Design review of a minibinder against a Clostridium DUF4352 domain-containing protein

Target sequence: MDNKINEKTEEDKGPLSIGETAYINDENGVKSMAITIDNVKLTDERNQFSEKEAEKVVVIEYTYENIADEENLYVFDSNFKVYDASGNVLETYPAGAEKYPQAISKGKKCTANMSFALNNESNNLELEFYDNMFNGKASEVFNISAE

Starting binder: QKDFWFYIDILKELKEMNLSKEEKKELLDIILKEMEEDFEEYYGGGNPSILEIFDAFKKKVYKKILK

The two are predicted to dock like this:
């Protein structure tokens, strides 16, 4: 039986799905935070004051936890890049959030919503999470689908 | 309203520019002011938790870029 390193795919594991938790390490390899995409849904909500065009609006609900960061943790729209099935980046859409992100201390969790304009017939999305916006590589990738 | 990643890309470029701290601060003040206005429009403005998040975000950006 062949046990090559490329069969050990923790670094190369495929993207996570809805409900699966990503654990993000700090630069010392200590688990510092977690993030989960809880659900992705289409909404009929539209913002009459927005000039953005949206054939569909997706609402993404996510939960983040501050496991070990002594500074307050926050996760909001700037931590994500969302792509449609054709590889085009989605723009944020101001559809009104029911759950707002909050800065949270060590040991706490927050659930928040964010919304994007989806102009693709497919509801399949690739979501990149960045714990640090100055990184060139996503900290975690999710393959998700709006319902 | 511009997408937040429009501002993120500009901030990444500013970080790498060969400018003095004073010059970077002047540009950063302008960029973050515009970003804050779009951020408030996106969330509807006036929400204390959202204002706290953006203040924390600005502090991290200043620290990272003006090292």
């Amino acid at each position: 039986m062949d046990n090559k390193i490329n069969e050990k795919t923790e670094e190369d594991k495929g993207p996570l799905s809805i409900g699966e938790t990503a654990y993000i390490n700090d630069e010392n390899g200590v688990k510092s935070m977690a993030i989960t995409i809880d659900n992705v849904k289409l909404t009929d909500e539209r913002n009459q004051f927005s000039e953005k065009e949206a054939e569909k609006v997706v609402v993404i609900e996510y939960t983040y936890e501050n496991i070990a960061d002594e500074e307050n943790l926050y996760v909001f729209d700037s931590n994500f890049k969302v792509y449609d099935a054709s590889g085009n980046v989605l723009e944020t859409y101001p559809a009104g959030a029911e759950k707002y992100p909050q800065a949270i201390s060590k040991g706490k969790k927050c659930t928040a919503n964010m919304s994007f304009a989806l102009n693709n017939e497919s509801n399949n999305l690739e979501l990149e999470f960045y714990d640090n916006m100055f990184n060139g590589k996503a900290s975690e990738v999710f393959n998700i689908s709006a319902e | 309203q511009k997408d937040f990643w429009f501002y993120i890309d500009i901030l990444k470029e500013l970080k790498e520019m060969n400018l003095s701290k004073e010059e970077k601060k002047e540009l950063l003040d302008i960029i973050l002011k515009e970003m804050e206005e779009d951020f408030e429009e996106y969330y509807g403005g006036g929400n204390p938790s959202i204002l706290e998040i953006f203040d924390a975000f600005k502090k991290k950006v200043y620290k990272k870029i003006l090292k």

All structures and binding effects described here were computed, and none should be taken as an experimental finding.

1. Introduced into the starting binder, I50M/K63R improved predicted affinity. Met50 kept the isoleucine's contacts with target Tyr100 and Pro101 and also reached Phe76, as a longer, flexible side chain can. Arg63 formed a salt bridge with target Glu71, where lysine had no steady partner. Either substitution may have helped, and the variant became the current lead.

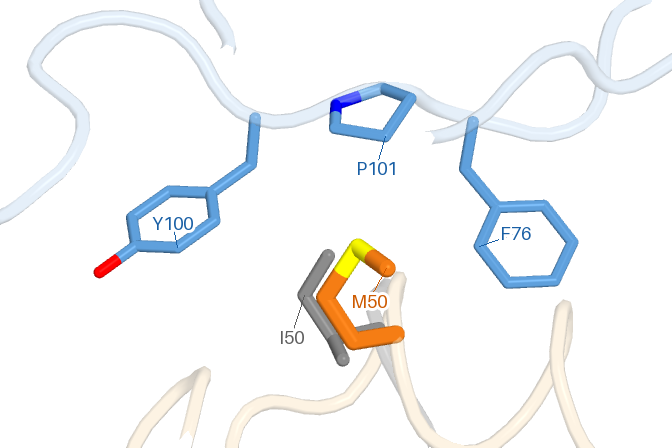
I50M beside target Phe76, Tyr100 and Pro101, with the old side chain gray, the new one orange and target residues blue. The close-ups each come from a single predicted structure, whose polar contacts are dashed; a bond that most other predictions lack is treated as absent in the text.

2. Next came I53T/R63M/K64R, which diminished modelled binding. Thr53 hydrogen-bonded to the target backbone but gave up the isoleucine's packing against Pro101 and Gln102, while Met63 lost the salt bridge to target Glu71. A new hydrogen bond from Arg64 to target Asn132 apparently did not compensate, and the lead was unchanged.

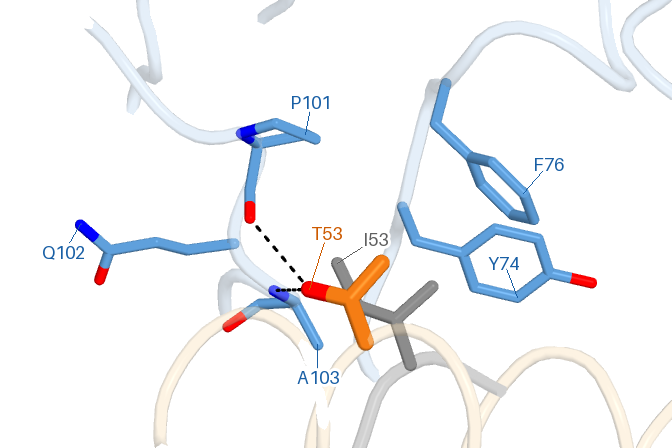
I53T with target Tyr74, Phe76, Pro101, Gln102 and Ala103.

3. Incorporating K15L/Y43E sharply reduced predicted affinity. Lys15 had rested on target Phe134, and Tyr43 had touched target Tyr100 and hydrogen-bonded to Asp77. Neither replacement held a steady contact, and the binder shifted. A glutamate near that aspartate would plausibly be repelled.

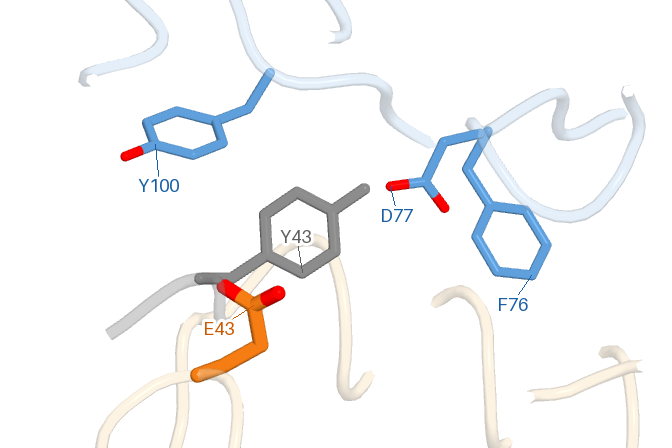
Y43E with target Phe76, Asp77 and Tyr100.

4. With D3S/L11M, computed affinity was compromised. Asp3, in the binder's N-terminal loop, had paired with target Lys52 and hydrogen-bonded to Thr92, whereas serine only grazed that region. Met11 largely lost the leucine's contact with target Met133, and the Arg63 salt bridge also disappeared, leaving no single clear cause.

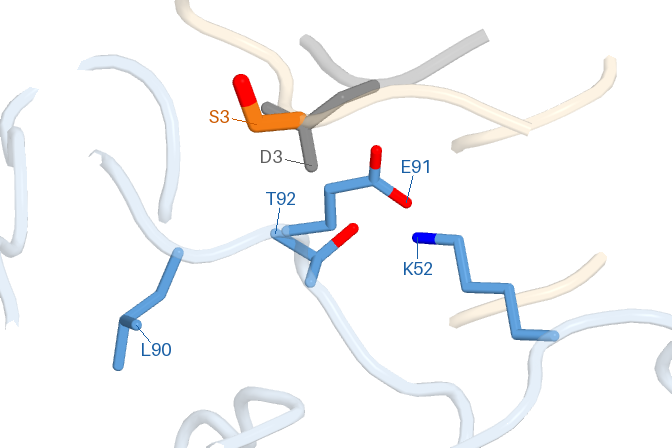
D3S with target Lys52, Leu90, Glu91 and Thr92.

5. When D3A/A56G was examined, modelled binding was essentially unaffected. Ala3 kept none of the aspartate's contacts, and Gly56 scarcely reached target Tyr74. Binder Phe4 and Trp5 found new packing on target Met133, which may have offset the losses. The polar contacts at position 3 thus appeared dispensable, but the variant did not displace the lead.

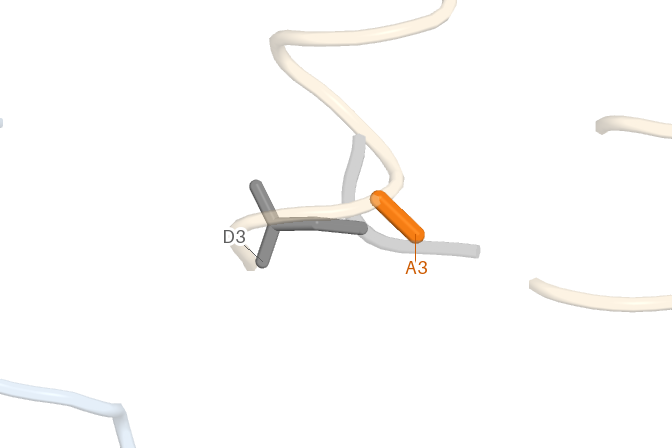
D3A, with the old binder laid onto the new pose and no target residue near enough to draw.

6. Incorporating E52F/F57E greatly lowered predicted affinity, and no reliable bound arrangement emerged. Binder Glu52 had been peripheral, but Phe57, in the third helix, had lain against target Tyr74, Phe76 and Met133. Placing a charge on that hydrophobic surface was the likelier cause.

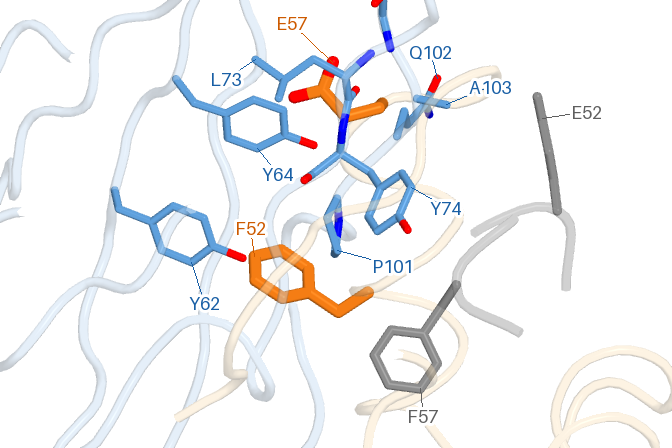
F57E and E52F laid onto the earlier design's pose, with target residues including Leu73, Tyr74, Pro101 and Ala103.

7. K12A/E52F/I53V gave a weaker predicted affinity. Ala12 still touched target Phe134, and binder Phe52 found no stable partner. Val53 retained contacts with target Tyr74, Phe76 and Gln102 but lost Pro101, suggesting that the shorter side chain underfilled the site.

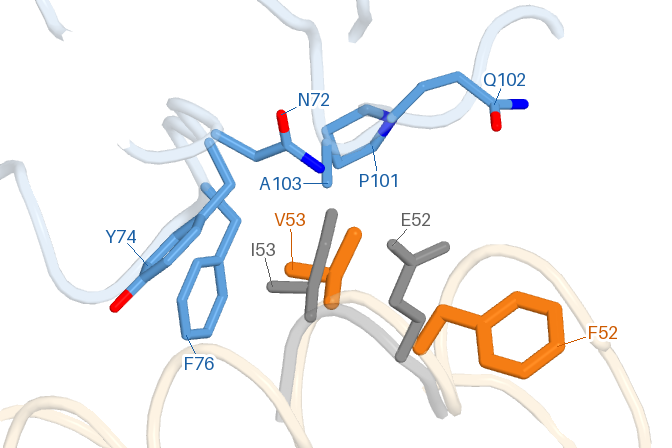
I53V and E52F with target Asn72, Tyr74, Phe76, Pro101, Gln102 and Ala103.

8. K12I/K64V was then examined, and computed binding was greatly enhanced. Both lysines had lain against target Phe134, as did both replacements, and binder Ile8 gained a contact with target Ser78. The contacts changed too little to explain the gain, although branched hydrocarbons may cover an aromatic ring better than flexible, charged chains. This variant became the current lead.

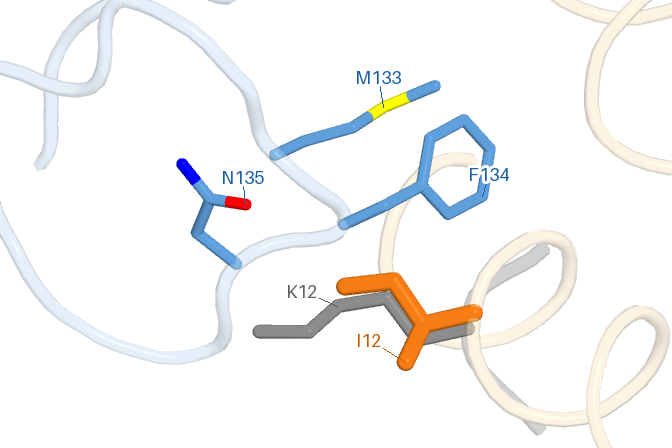
K12I with target Met133, Phe134 and Asn135.

9. Incorporating D3E/W5R reduced predicted affinity. Trp5, in the first helix, had hydrogen-bonded to the backbone of target Ser78 and Phe80 while packing against Phe80, Lys81 and Tyr130. Arginine kept only the contact with Lys81, itself positively charged. Glu3 preserved the salt bridge to target Lys52, though close to the like-charged Glu91, so losing the indole seemed the greater cost.

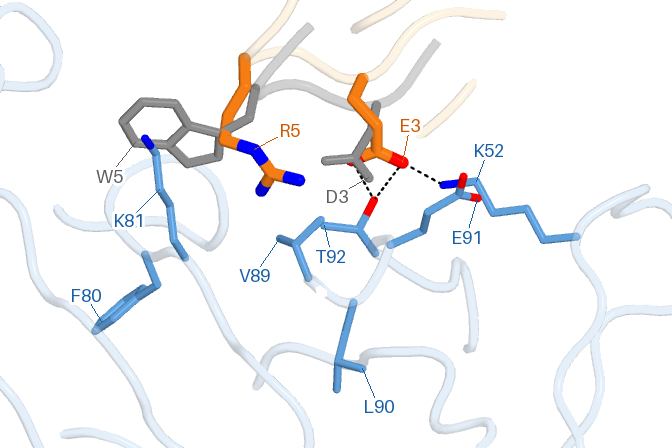
W5R and D3E with target residues including Lys52, Phe80, Lys81, Glu91 and Thr92.

10. Introduced together, Y42K/S49P/I65V compromised modelled affinity. Lys42 formed a salt bridge with target Asp77 but lacked the tyrosine's packing across Thr92, Tyr93 and Pro94. Pro49 lost the serine's hydrogen bond to the backbone of target Pro101, and Val65 fell short of target Phe134. The new charge pair seemingly could not cover these losses.

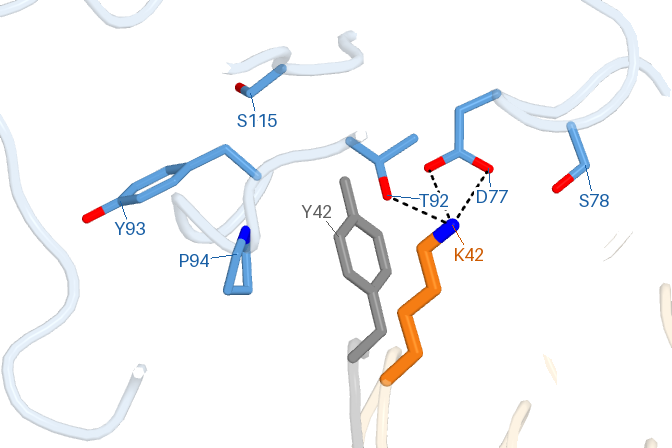
Y42K with target Asp77, Ser78, Thr92, Tyr93, Pro94 and Ser115.

11. The next variant carried I53E/K60I, and predicted binding was severely diminished, with no dependable pose. Lys60 had only brushed target Tyr74, whereas Ile53 had nestled among Tyr74, Phe76, Pro101 and Gln102. Burying a carboxylate there was probably the main penalty.

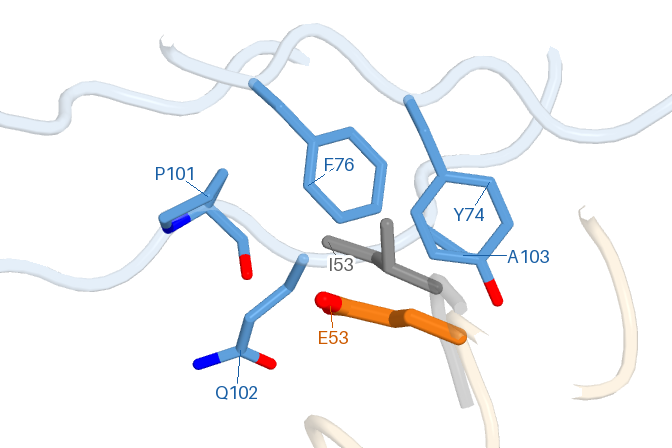
I53E with target Tyr74, Phe76, Pro101, Gln102 and Ala103.

12. Incorporating I53W/V64I cut computed affinity steeply. Ile64 still met target Phe134, but Trp53 kept only target Tyr74 of the isoleucine's partners, and the binder moved. The indole was probably too large for a site where smaller and charged residues had also accompanied losses.

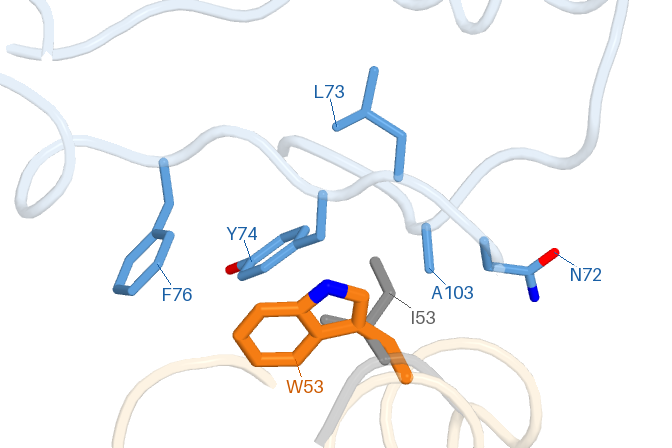
I53W, with the old binder laid onto the new pose, near target Asn72, Leu73, Tyr74, Phe76 and Ala103.

13. With I12A/Y43F, predicted affinity was heavily compromised and the binder could not be placed with confidence. Phenylalanine lacks the hydroxyl through which Tyr43 had bonded to target Asp77, and alanine offers target Phe134 far less surface than Ile12 had. Either loss could have been responsible.

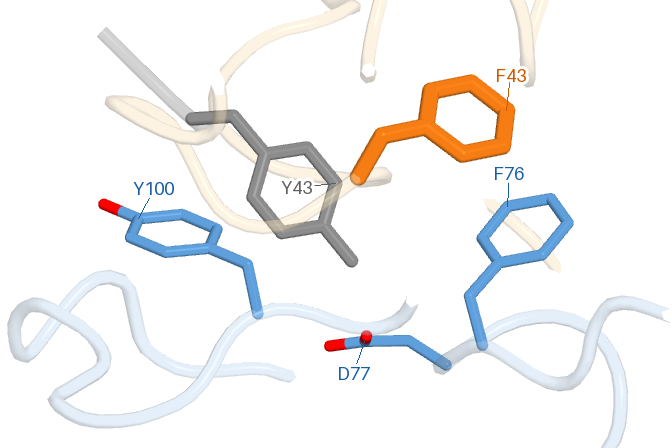
Y43F laid onto the earlier design's pose, with target Phe76, Asp77 and Tyr100.

14. When W5R/K15A was examined, modelled binding was strongly diminished. Arg5 held a hydrogen bond to the backbone of target Phe80 but none of the tryptophan's packing, and Ala15 no longer reached target Phe134. As in variant 9, polar contact seemed a poor replacement for the ring.

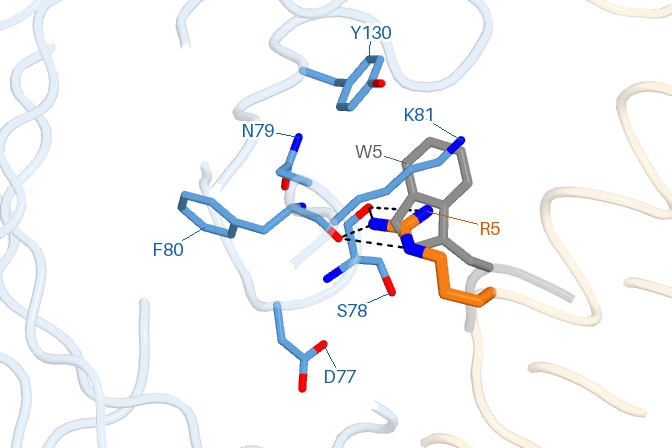
W5R with target Asp77, Ser78, Asn79, Phe80, Lys81 and Tyr130.

15. Incorporating D3N/I12T greatly reduced predicted affinity. Asn3 traded the contacts with target Lys52 and Thr92 for a hydrogen bond to the Leu90 backbone. Thr12 made only glancing contact with target Met133 and Phe134. Since variant 5 had tolerated alanine at position 3, the smaller, more polar residue at 12 was the stronger suspect.

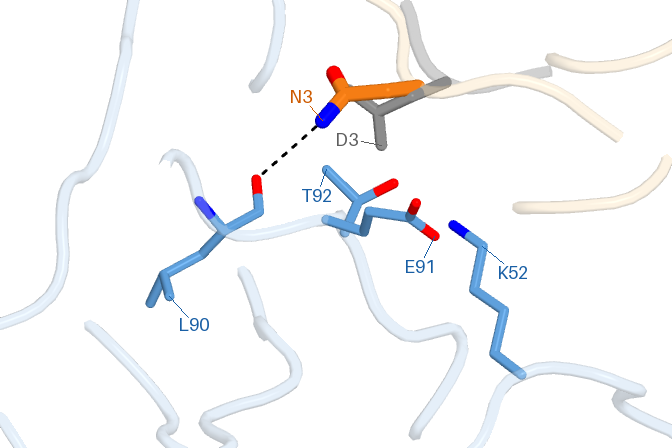
D3N with target Lys52, Leu90, Glu91 and Thr92.

16. D9E/F39I gave a lower computed affinity. The longer Glu9 reached target Lys81 to form a salt bridge, but Ile39, in the second helix, nearly lost the contact that phenylalanine had made with target Phe76. Binder Met50 also left target Tyr100. The lost packing may have outweighed the added charge pair.

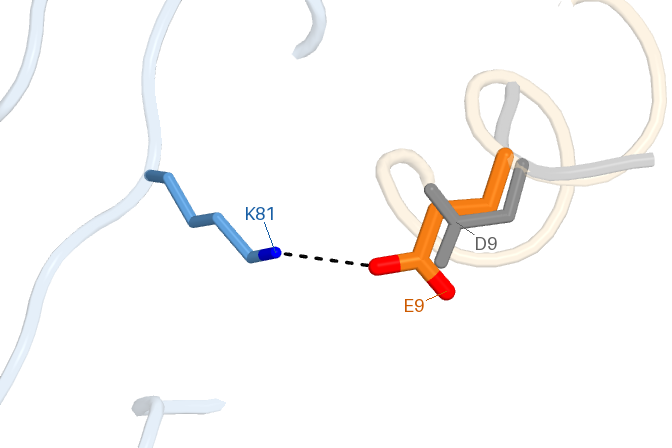
D9E with target Lys81.

17. I8L/V64W was examined next, and predicted binding was much weakened. Leu8 stayed on target Met133 and exchanged Ser78 for Phe134, a ring that Trp64 contacted as valine had. Binder Lys15 lost that ring, and Trp5 and Tyr42 each lost a hydrogen bond to the target backbone. Crowding around Phe134 was one possible explanation.

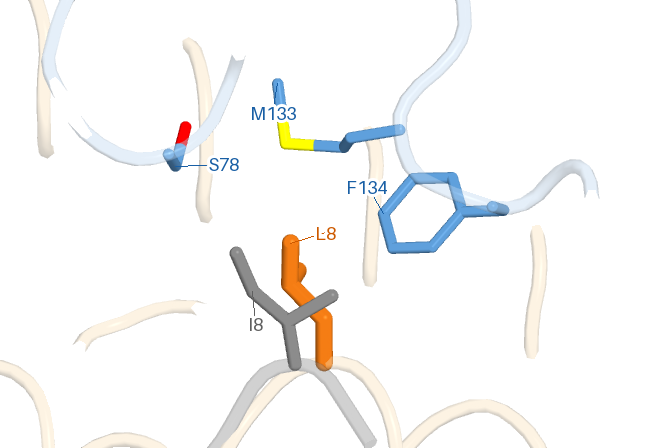
I8L with target Ser78, Met133 and Phe134.

18. Incorporating D3E/A56L/V64Q boosted modelled affinity. Glu3 kept the bonds to target Lys52 and Thr92 and packed against Glu91 despite their like charges. Leu56 offered target Tyr74 a larger hydrophobic surface than alanine, and Gln64 remained on target Phe134. Binder Tyr43 gained contact with target Phe76, while Tyr42 lost its hydrogen bond to Asp77. No substitution could be credited alone, and the variant became the current lead.

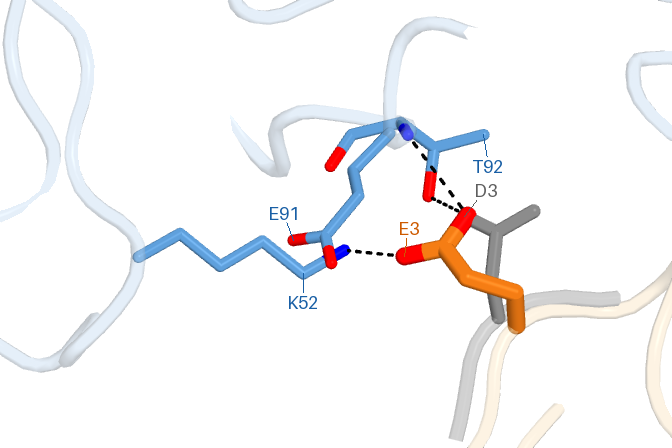
D3E with target Lys52, Glu91 and Thr92.

19. Introduced into that lead, F39W/S49P badly compromised predicted affinity. Trp39 hardly touched target Phe76, and binder Tyr43 lost that ring too, suggesting a poor fit for the larger side chain. Pro49 stayed on target Gln102 but, unable to donate a hydrogen bond, again lost the link to the Pro101 backbone.

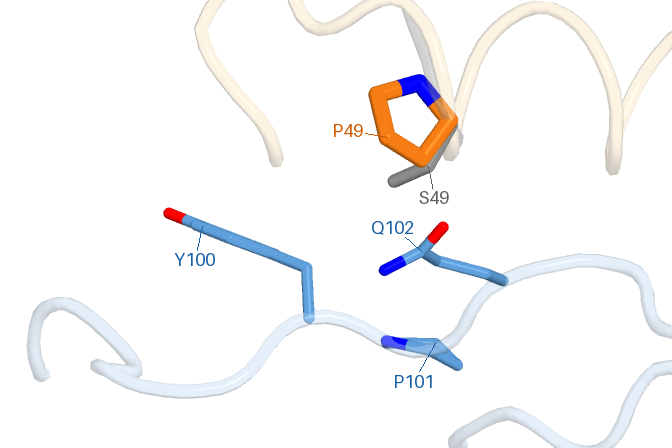
S49P with target Tyr100, Pro101 and Gln102.

Variant 18 was the best design overall, with a confidently modelled interface and predicted binding far better than at the start. It carried D3E/K12I/I50M/A56L/K63R/K64Q relative to the starting binder.

Final binder: QKEFWFYIDILIELKEMNLSKEEKKELLDIILKEMEEDFEEYYGGGNPSMLEIFDLFKKKVYRQILK

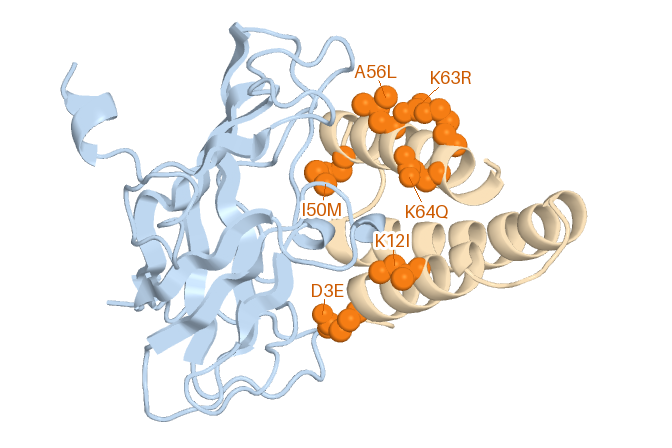
The final complex, with the target pale blue, the binder pale orange and side chains that differ from the start as orange spheres.

Although substitutions were never tried singly, the predictions favored close hydrophobic cover of the target's Tyr74, Phe76, Pro101, Met133 and Phe134. On the binder, that meant isoleucine at 53, phenylalanine at 39 and 57, methionine at 50 and leucine at 56, with isoleucine at 8, 12 and 65 and Lys15 around the Met133 and Phe134 patch. They also favored residues that both pack and hydrogen-bond: Trp5 at target Phe80, Tyr42 at Tyr93, Tyr43 at Asp77 and Ser49 at Pro101 and Gln102.

At the edges, the best model paired binder Arg63 with target Glu71 and Glu3 with target Lys52, though position 3 seemed able to do without its charge. Position 64 accepted valine or glutamine. The predictions argued against acidic residues at binder positions 43, 53 and 57, arginine at 5, proline at 49, small residues at 12 and tryptophan at 39, 53 or 64, and against giving up aromatic packing for a new salt bridge.